The target is a DUF3052 domain-containing protein from an unclassified Azospirillum.

Target sequence: MPDTLPETLLLTPGTRARLIGLPKSLAPLFEPLPPGVHLNESGAEPAGWLMLFAKDRPALDAFATVAVSEVAYDGVLWIAHREDHLPADTVRQAMEPFGFDAVAAAPLTEAWMALRFRPKERVAPEI

Starting nanobody, numbered sequentially along the chain: QVQLVESGGGLVQAGGSLRLSCAASGRSFIREMMGWFRQAPGKEREFVAAIGRFGGTTYYADSVKGRFTISRDNAKNTVYLQMNSLKPEDTAVYYCAAILALGLLNLNNVDVAYWGQGTQVTVSS

Folding the sequences together gives this model.
Amino acid sequence: MPDTLPETLLLTPGTRARLIGLPKSLAPLFEPLPPGVHLNESGAEPAGWLMLFAKDRPALDAFATVAVSEVAYDGVLWIAHREDHLPADTVRQAMEPFGFDAVAAAPLTEAWMALRFRPKERVAPEI
Amino acid sequence: QVQLVESGGGLVQAGGSLRLSCAASGRSFIREMMGWFRQAPGKEREFVAAIGRFGGTTYYADSVKGRFTISRDNAKNTVYLQMNSLKPEDTAVYYCAAILALGLLNLNNVDVAYWGQGTQVTVSS
């Protein structure tokens, strides 16, 4: 059996999660959530799992800081992007100043790809 | 139910070319990242190439860069691997895959929804 979308995206049961900028057309991808997943609304605690949806560069620029500030350290951070409007290389370059490297790619829909990021110090193992 | 069927394998001399095809049947093909993997006798399966839904993003193993080209024709639900400048080291069974996630730090770290049956490529010197 192929992995489900939550399994592919590392959204595990019981996780505190955050969705930033979720388009209405993509809402069904996240319904239902895995058991015990709590969607942060108040931002009281960092999320262990976060996805930012950026349809274009202005959206990415407007919300990247928020996404980085709201995800727990080395929590699961995804940036979903419209491949035809916001190329993967552009997303990677935009995350560079925050100290993040892309570590995985996953398709969401016909139009949306997602890139997972980790802090650079977590992807550059010991010398 | 999704089936992936590879074709185009065969025997070729070193320096030659082959074009592999992967025909997909089933409803969900158009949303997958598609890729090619290969397995030589006695070795682990290894990543060869992958292509995104729109064909704008491609990934290649270092061993095939500049020689192999992945492409897709979504109207035909078909993915291609053009293999040029073939070497005996390219001898393997080649598998088409529908990819759910691809590890960018190690392209062999992959989450695959569906595998093809494989097609043999043999490169003689």

All structures and effects described here come from computation and are plausible predictions that no experiment has checked.

## Variant 1: Phe54Tyr+Leu100Ser

In the starting binder, Phe54 in CDR2 packed against target Glu110 and Ala111, while Leu100 in CDR3 rested on target Asp3. Predicted binding was far weaker with the two edits, and no reliable pose emerged. Both made their positions more polar, and serine also removed most of leucine's packing surface, but their effects could not be separated.

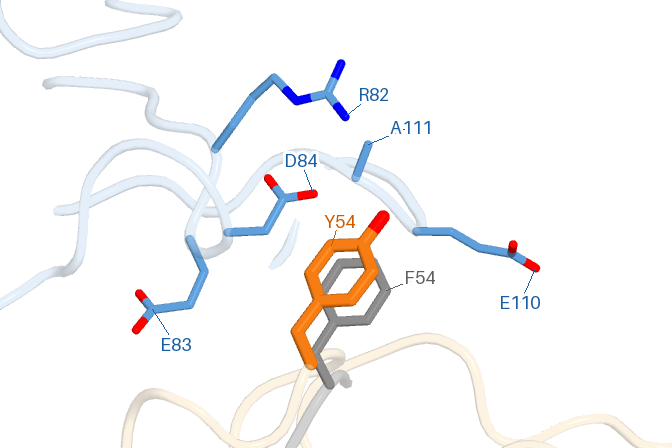
Phe54Tyr near target Glu83, Asp84, Glu110 and Ala111, with the old side chain gray, the new one orange and target residues blue. Only one of the repeated predictions is pictured each time, with dashes for its possible hydrogen bonds; the text follows the consensus of the predictions, so the two can differ.

## Variant 2: Leu100Ser+Ala101Met

The replacement of Leu100, which lay against target Asp3, was now paired with an edit at its CDR3 neighbor Ala101, which only grazed target Thr8, Ala105 and Ala106. This variant also ranked far lower and could not be placed with confidence. The shared Leu100Ser became a suspect, although the longer methionine may have caused crowding of its own.

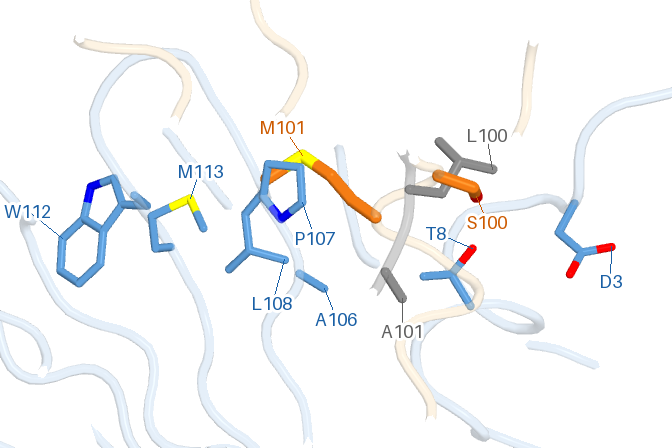
Leu100Ser+Ala101Met laid onto the earlier design's pose, near target Asp3, Thr8, Ala106 and Pro107.

## Variant 3: Met33Ile

Met33 in the binder's CDR1 packed on target Pro107. Changing it to isoleucine was predicted to impair binding. Ile33 touched more of the target, reaching Ala105 and Met113 as well as Pro107, but binder Phe54 lost its contact with target Ala111. The stiffer, branched side chain may have shifted how the neighboring loop sat.

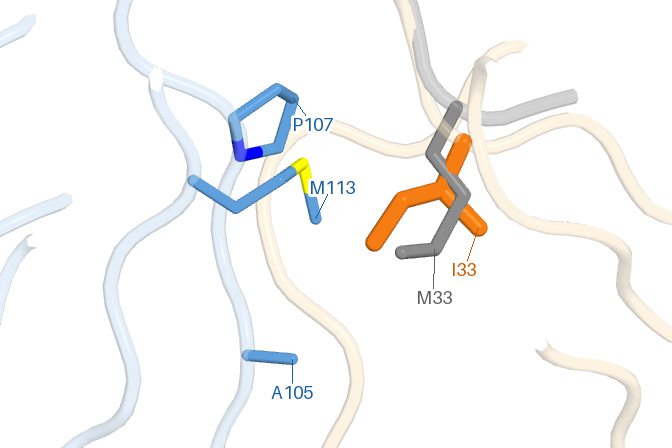
Met33Ile with target Ala105, Pro107 and Met113.

## Variant 4: Gly56Ser

Gly56 in CDR2 made only glancing contact with target Glu83. With serine there, predicted binding was essentially unchanged. Ser56 formed a hydrogen bond to Glu83, a natural pairing of hydroxyl and carboxylate, but the bond may only have repaid the cost of displacing water. The starting design remained the best so far.

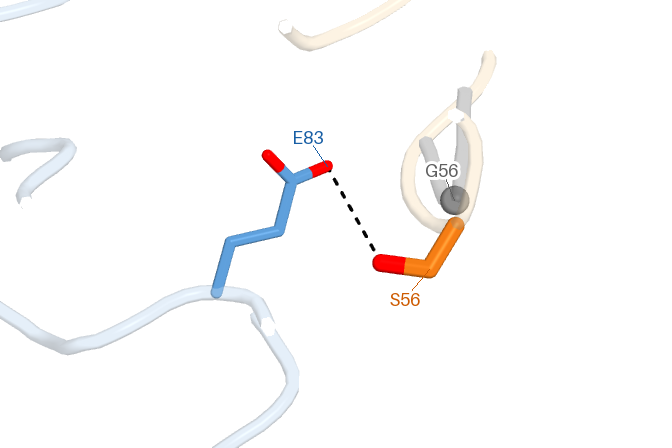
Gly56Ser beside target Glu83.

## Variant 5: Gly103Asp

Binder Gly103 in CDR3 brushed Val103 and Ala104 on a target strand. Aspartate was computed to be unfavorable. It barely reached target Val103, and binder Tyr114 came off target Pro2, although binder Arg53 and Phe54 gained backbone hydrogen bonds to target Glu83. The loop may need glycine's flexibility or small size, and these nonpolar target side chains offered a charge no partner.

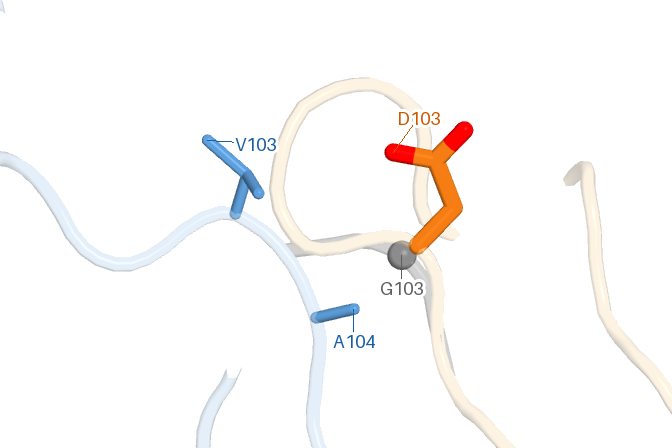
Gly103Asp with target Val103 and Ala104.

## Variant 6: Ile30Ser

Ile30 in CDR1 lay at the edge of the interface, just touching target Glu110. The serine variant was a better predicted binder and became the best design so far. Ser30 made no consistent contact with the target, so contacts did not explain the gain. A small polar residue may simply suit this peripheral position better than a hydrophobic one.

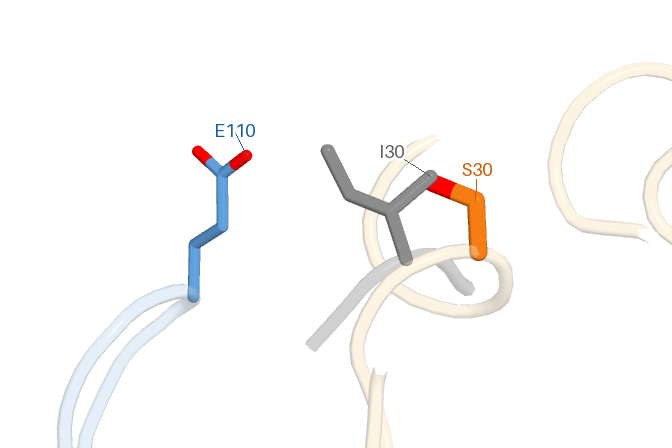
Ile30Ser near target Glu110.

## Variant 7: Arg31Ser+Leu100Tyr

In the design carrying Ser30, binder Arg31 in CDR1 had no stable target contact, while Leu100 still packed on target Asp3. Editing both was predicted to impair binding severely and left no dependable pose. Leu100 had now been replaced by both smaller and larger residues in variants that ranked far lower. That suggested a close fit for leucine, though a second edit was always present.

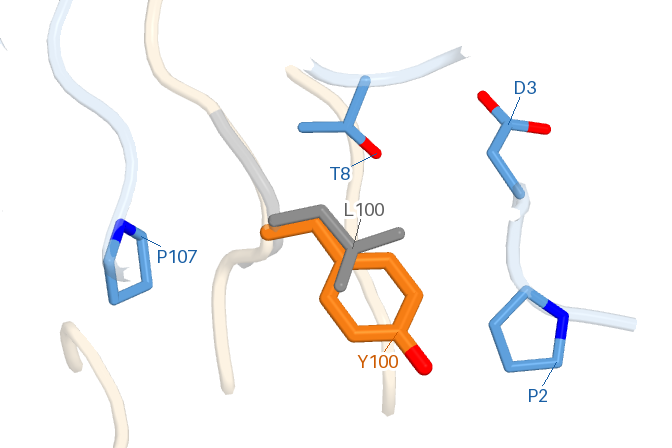
Leu100Tyr with target Pro2, Asp3, Thr8 and Pro107.

## Variant 8: Phe54Leu+Gly56Ser

In CDR2 of the best design so far, Phe54 packed on target Glu110 and Gly56 had no lasting contact. The pair of edits was predicted to improve binding, and both were carried forward.

Leu54 packed on target Glu83, Asp84 and Ala111. The backbones of binder Leu54, Ser56 and Thr57 all hydrogen-bonded to Glu83, as did the Ser56 side chain. The smaller leucine probably let the loop settle around this glutamate. Gly56Ser alone had been neutral in the starting design, which pointed to Leu54 or the combination, but Phe54Leu was never tested separately.

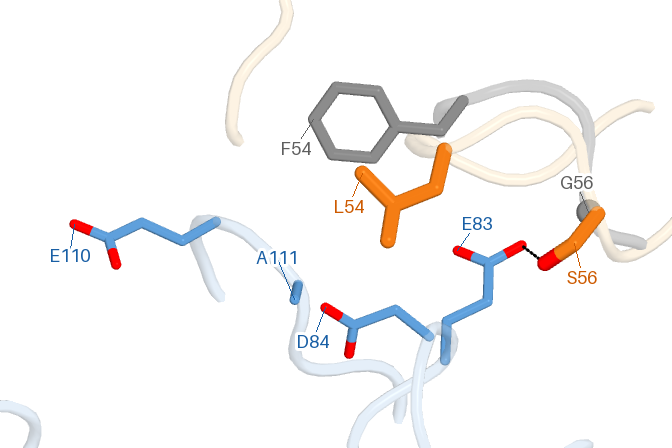
Phe54Leu+Gly56Ser with target Glu83, Asp84, Glu110 and Ala111.

## Variant 9: Arg31Leu+Leu102Tyr

Binder Arg31 now lightly touched target Pro107 and Leu108, and binder Leu102 in CDR3 shared a backbone hydrogen bond with target Ala105. The double variant was a far poorer predicted binder, with no convincing pose. A bulky ring may have disturbed the pairing of CDR3 with the target strand, but a contribution from Arg31Leu could not be excluded.

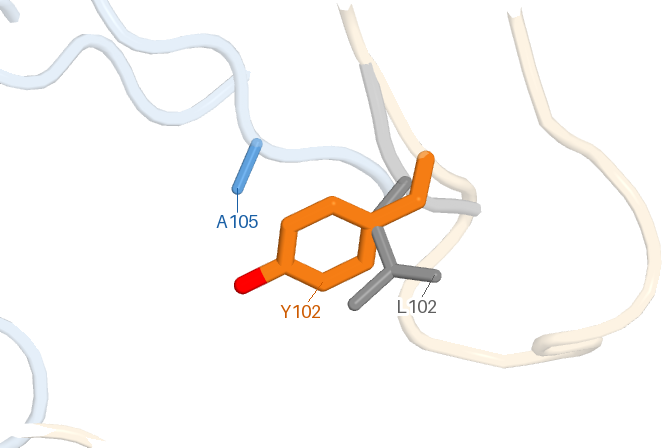
Leu102Tyr beside target Ala105.

## Variant 10: Arg53Pro

Arg53 in CDR2 lay across target Pro107, Thr109 and Glu110 and hydrogen-bonded to the Glu110 backbone. Predicted binding was stronger with proline, making this the best design so far. Pro53 gave up those contacts and packed on target Met113 instead. A compact, uncharged residue seemed to fit here better than a long, flexible arginine, despite the acidic target residues nearby.

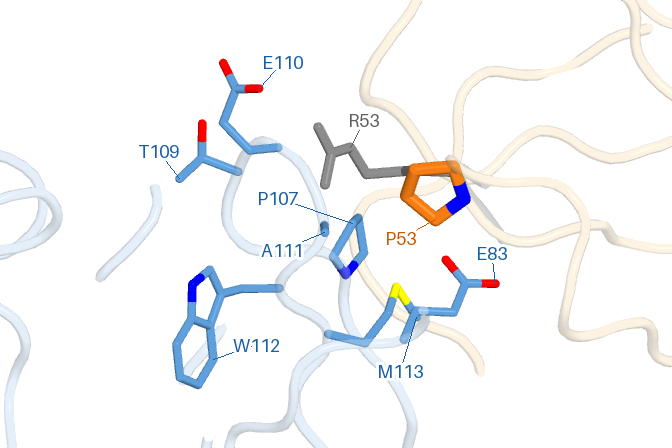
Arg53Pro with target Pro107, Thr109, Glu110 and Met113.

## Variant 11: Asp111Glu

Binder Asp111 in CDR3 hydrogen-bonded to target Thr8 and packed on target Asp3, despite their like charges. Lengthening it to glutamate ranked lower. Glu111 only skimmed Thr8, binder Leu100 lost target Asp3, and binder Ala113 and Tyr114 both lost target Pro2. The extra methylene probably spoiled the hydrogen bond geometry and loosened the hold on the target's N-terminal segment.

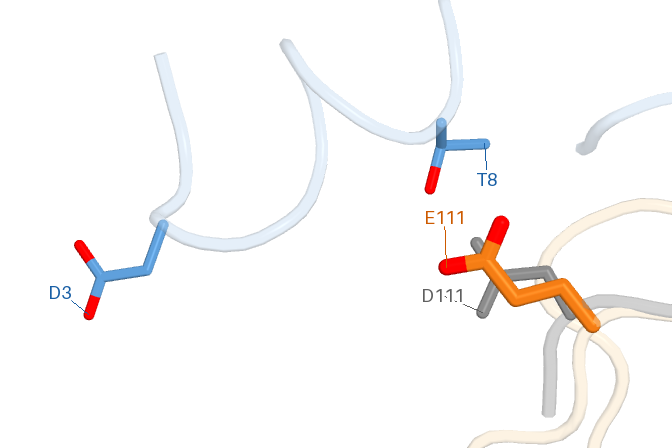
Asp111Glu with target Asp3 and Thr8.

## Variant 12: Arg31Pro+Gly103Trp

Both original binder residues made only faint contacts, Arg31 with target Pro107 and Glu110, and Gly103 with target Val103 and Ala104. Together, the edits were computed to be unfavorable. Pro31 packed on target Glu110, but Trp103, for all its size, merely grazed target Val103, Ala104 and Arg116. Binder Leu104 also lost its packing on target Ala105. This fitted a preference for glycine at binder position 103, although the proline may have shared the blame.

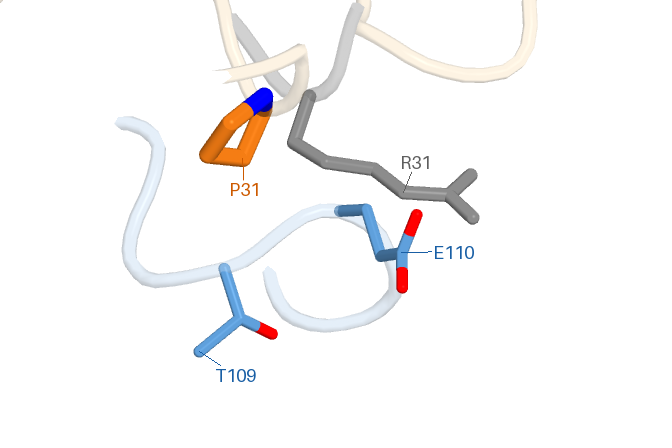
Arg31Pro near target Thr109 and Glu110.

## Variant 13: Ser56Arg

Ser56 in CDR2 packed on target Glu83 and hydrogen-bonded to it through the binder backbone. Arginine ranked about the same and was not kept. It preserved both contacts and added packing on target Asp84, while binder Met33 gained target Met113. No salt bridge appeared with either acidic residue, suggesting that the backbone mattered more here than the side chain.

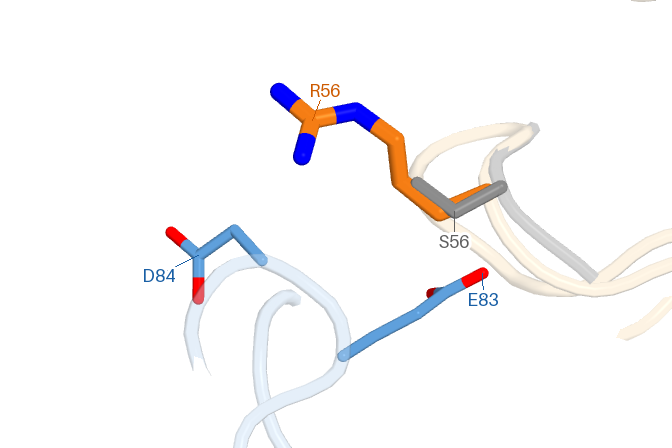
Ser56Arg with target Glu83 and Asp84.

## Variant 14: Tyr114Arg

Tyr114, at the end of CDR3, packed on target Pro2. Swapping it for arginine made no clear difference to predicted binding, and tyrosine stayed. Arg114 found no steady partner and binder Ala113 also left Pro2, while binder Arg31 picked up target Thr109. The Pro2 contacts therefore seemed to contribute little.

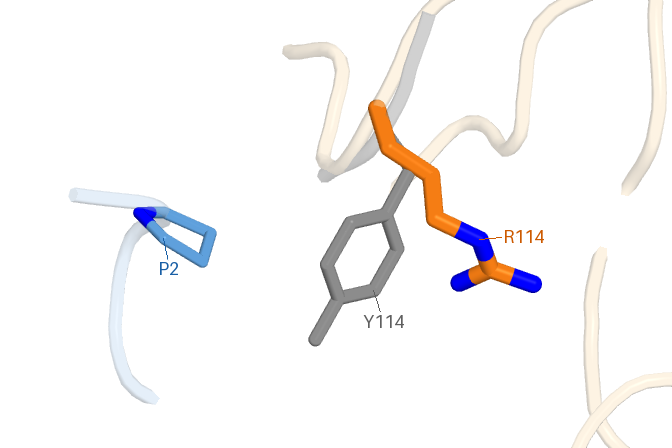
Tyr114Arg near target Pro2.

## Variant 15: Pro53Asn

Binder Pro53 packed on target Met113. Asparagine was computed to be roughly neutral, so proline was retained. Asn53 kept the Met113 contact, hydrogen-bonded to the target backbone at Glu110 and Trp112, and used its own backbone to bond to target Glu83. Binder Met33 also gained target Met113. These bonds may have offset the loss of proline's rigidity, or small size and lack of charge may be all that this position needs.

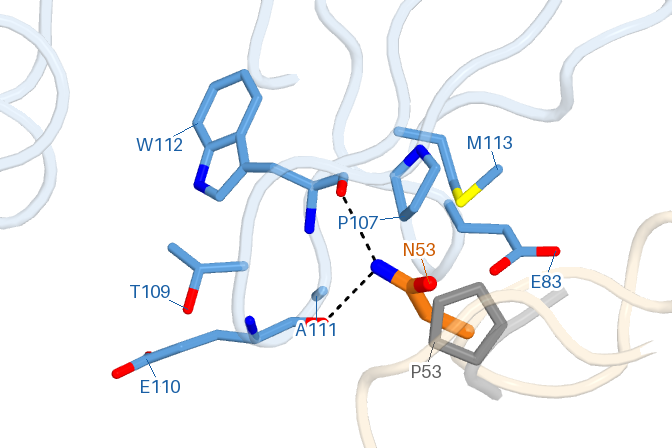
Pro53Asn with target Glu83, Glu110, Trp112 and Met113.

## Variant 16: Leu102Phe

Binder Leu102 met the target through its backbone hydrogen bond with Ala105. Phenylalanine made predicted binding much weaker. Yet the bond survived, Phe102 added packing on Ala105, and binder Met33 and Ala101 gained contacts with target Met113 and Ala106, respectively. The contacts did not account for the drop. Together with the earlier tyrosine variant, it suggested that an aromatic ring here strains the shape of CDR3.

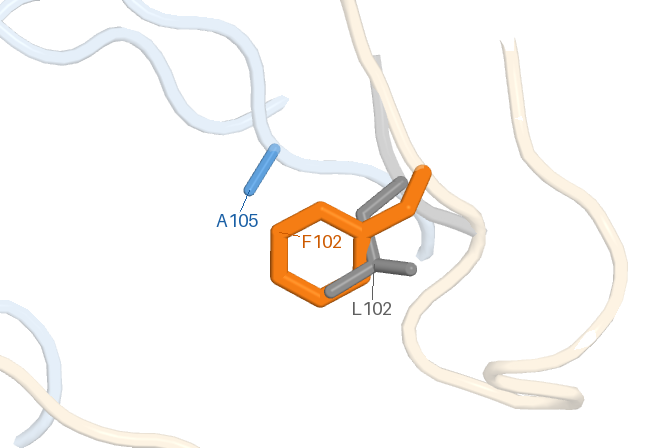
Leu102Phe beside target Ala105.

## The best design and what the target favors

The best design overall was variant 10, carrying Ile30Ser+Arg53Pro+Phe54Leu+Gly56Ser. It ranked far higher than the start, and its interface was predicted with confidence.

Final sequence: QVQLVESGGGLVQAGGSLRLSCAASGRSFSREMMGWFRQAPGKEREFVAAIGPLGSTTYYADSVKGRFTISRDNAKNTVYLQMNSLKPEDTAVYYCAAILALGLLNLNNVDVAYWGQGTQVTVSS

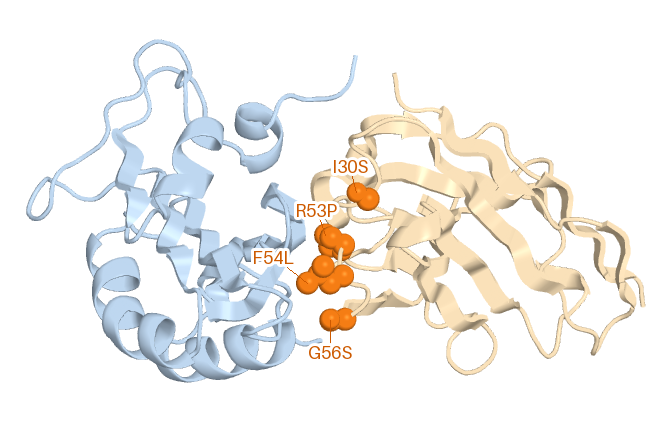
The whole final complex, with the target pale blue, the binder pale orange and side chains that differ from the start as orange spheres.

The predictions favor a CDR3 that pairs with the target strand, with binder Leu102 and Leu104 forming backbone hydrogen bonds to target Ala105 and Val103. Aliphatic side chains supply the packing: binder Leu104 covers target Ala102 through Ala105, and binder Leu105 meets target Val103 and Val123, though neither leucine was varied. Near the target's N-terminus, the predictions favor the short binder Asp111 bonding to Thr8, and probably Leu100 resting on Asp3.

In CDR2, they favor a loop whose backbone at positions 54, 56 and 57 gathers around target Glu83. That goes with a compact, uncharged residue at 53 against target Met113, leucine at 54, and either serine or arginine at 56. In CDR1, they favor a small polar residue at 30 and the flexible Met33 on target Pro107.

The edits to avoid, on these predictions, are aromatic rings at binder position 102, a longer acid at 111, isoleucine at 33, and aspartate or probably tryptophan in place of Gly103. Replacing Leu100 also looks risky. Added contacts alone were a poor guide, since several variants gained them with no improvement in predicted binding.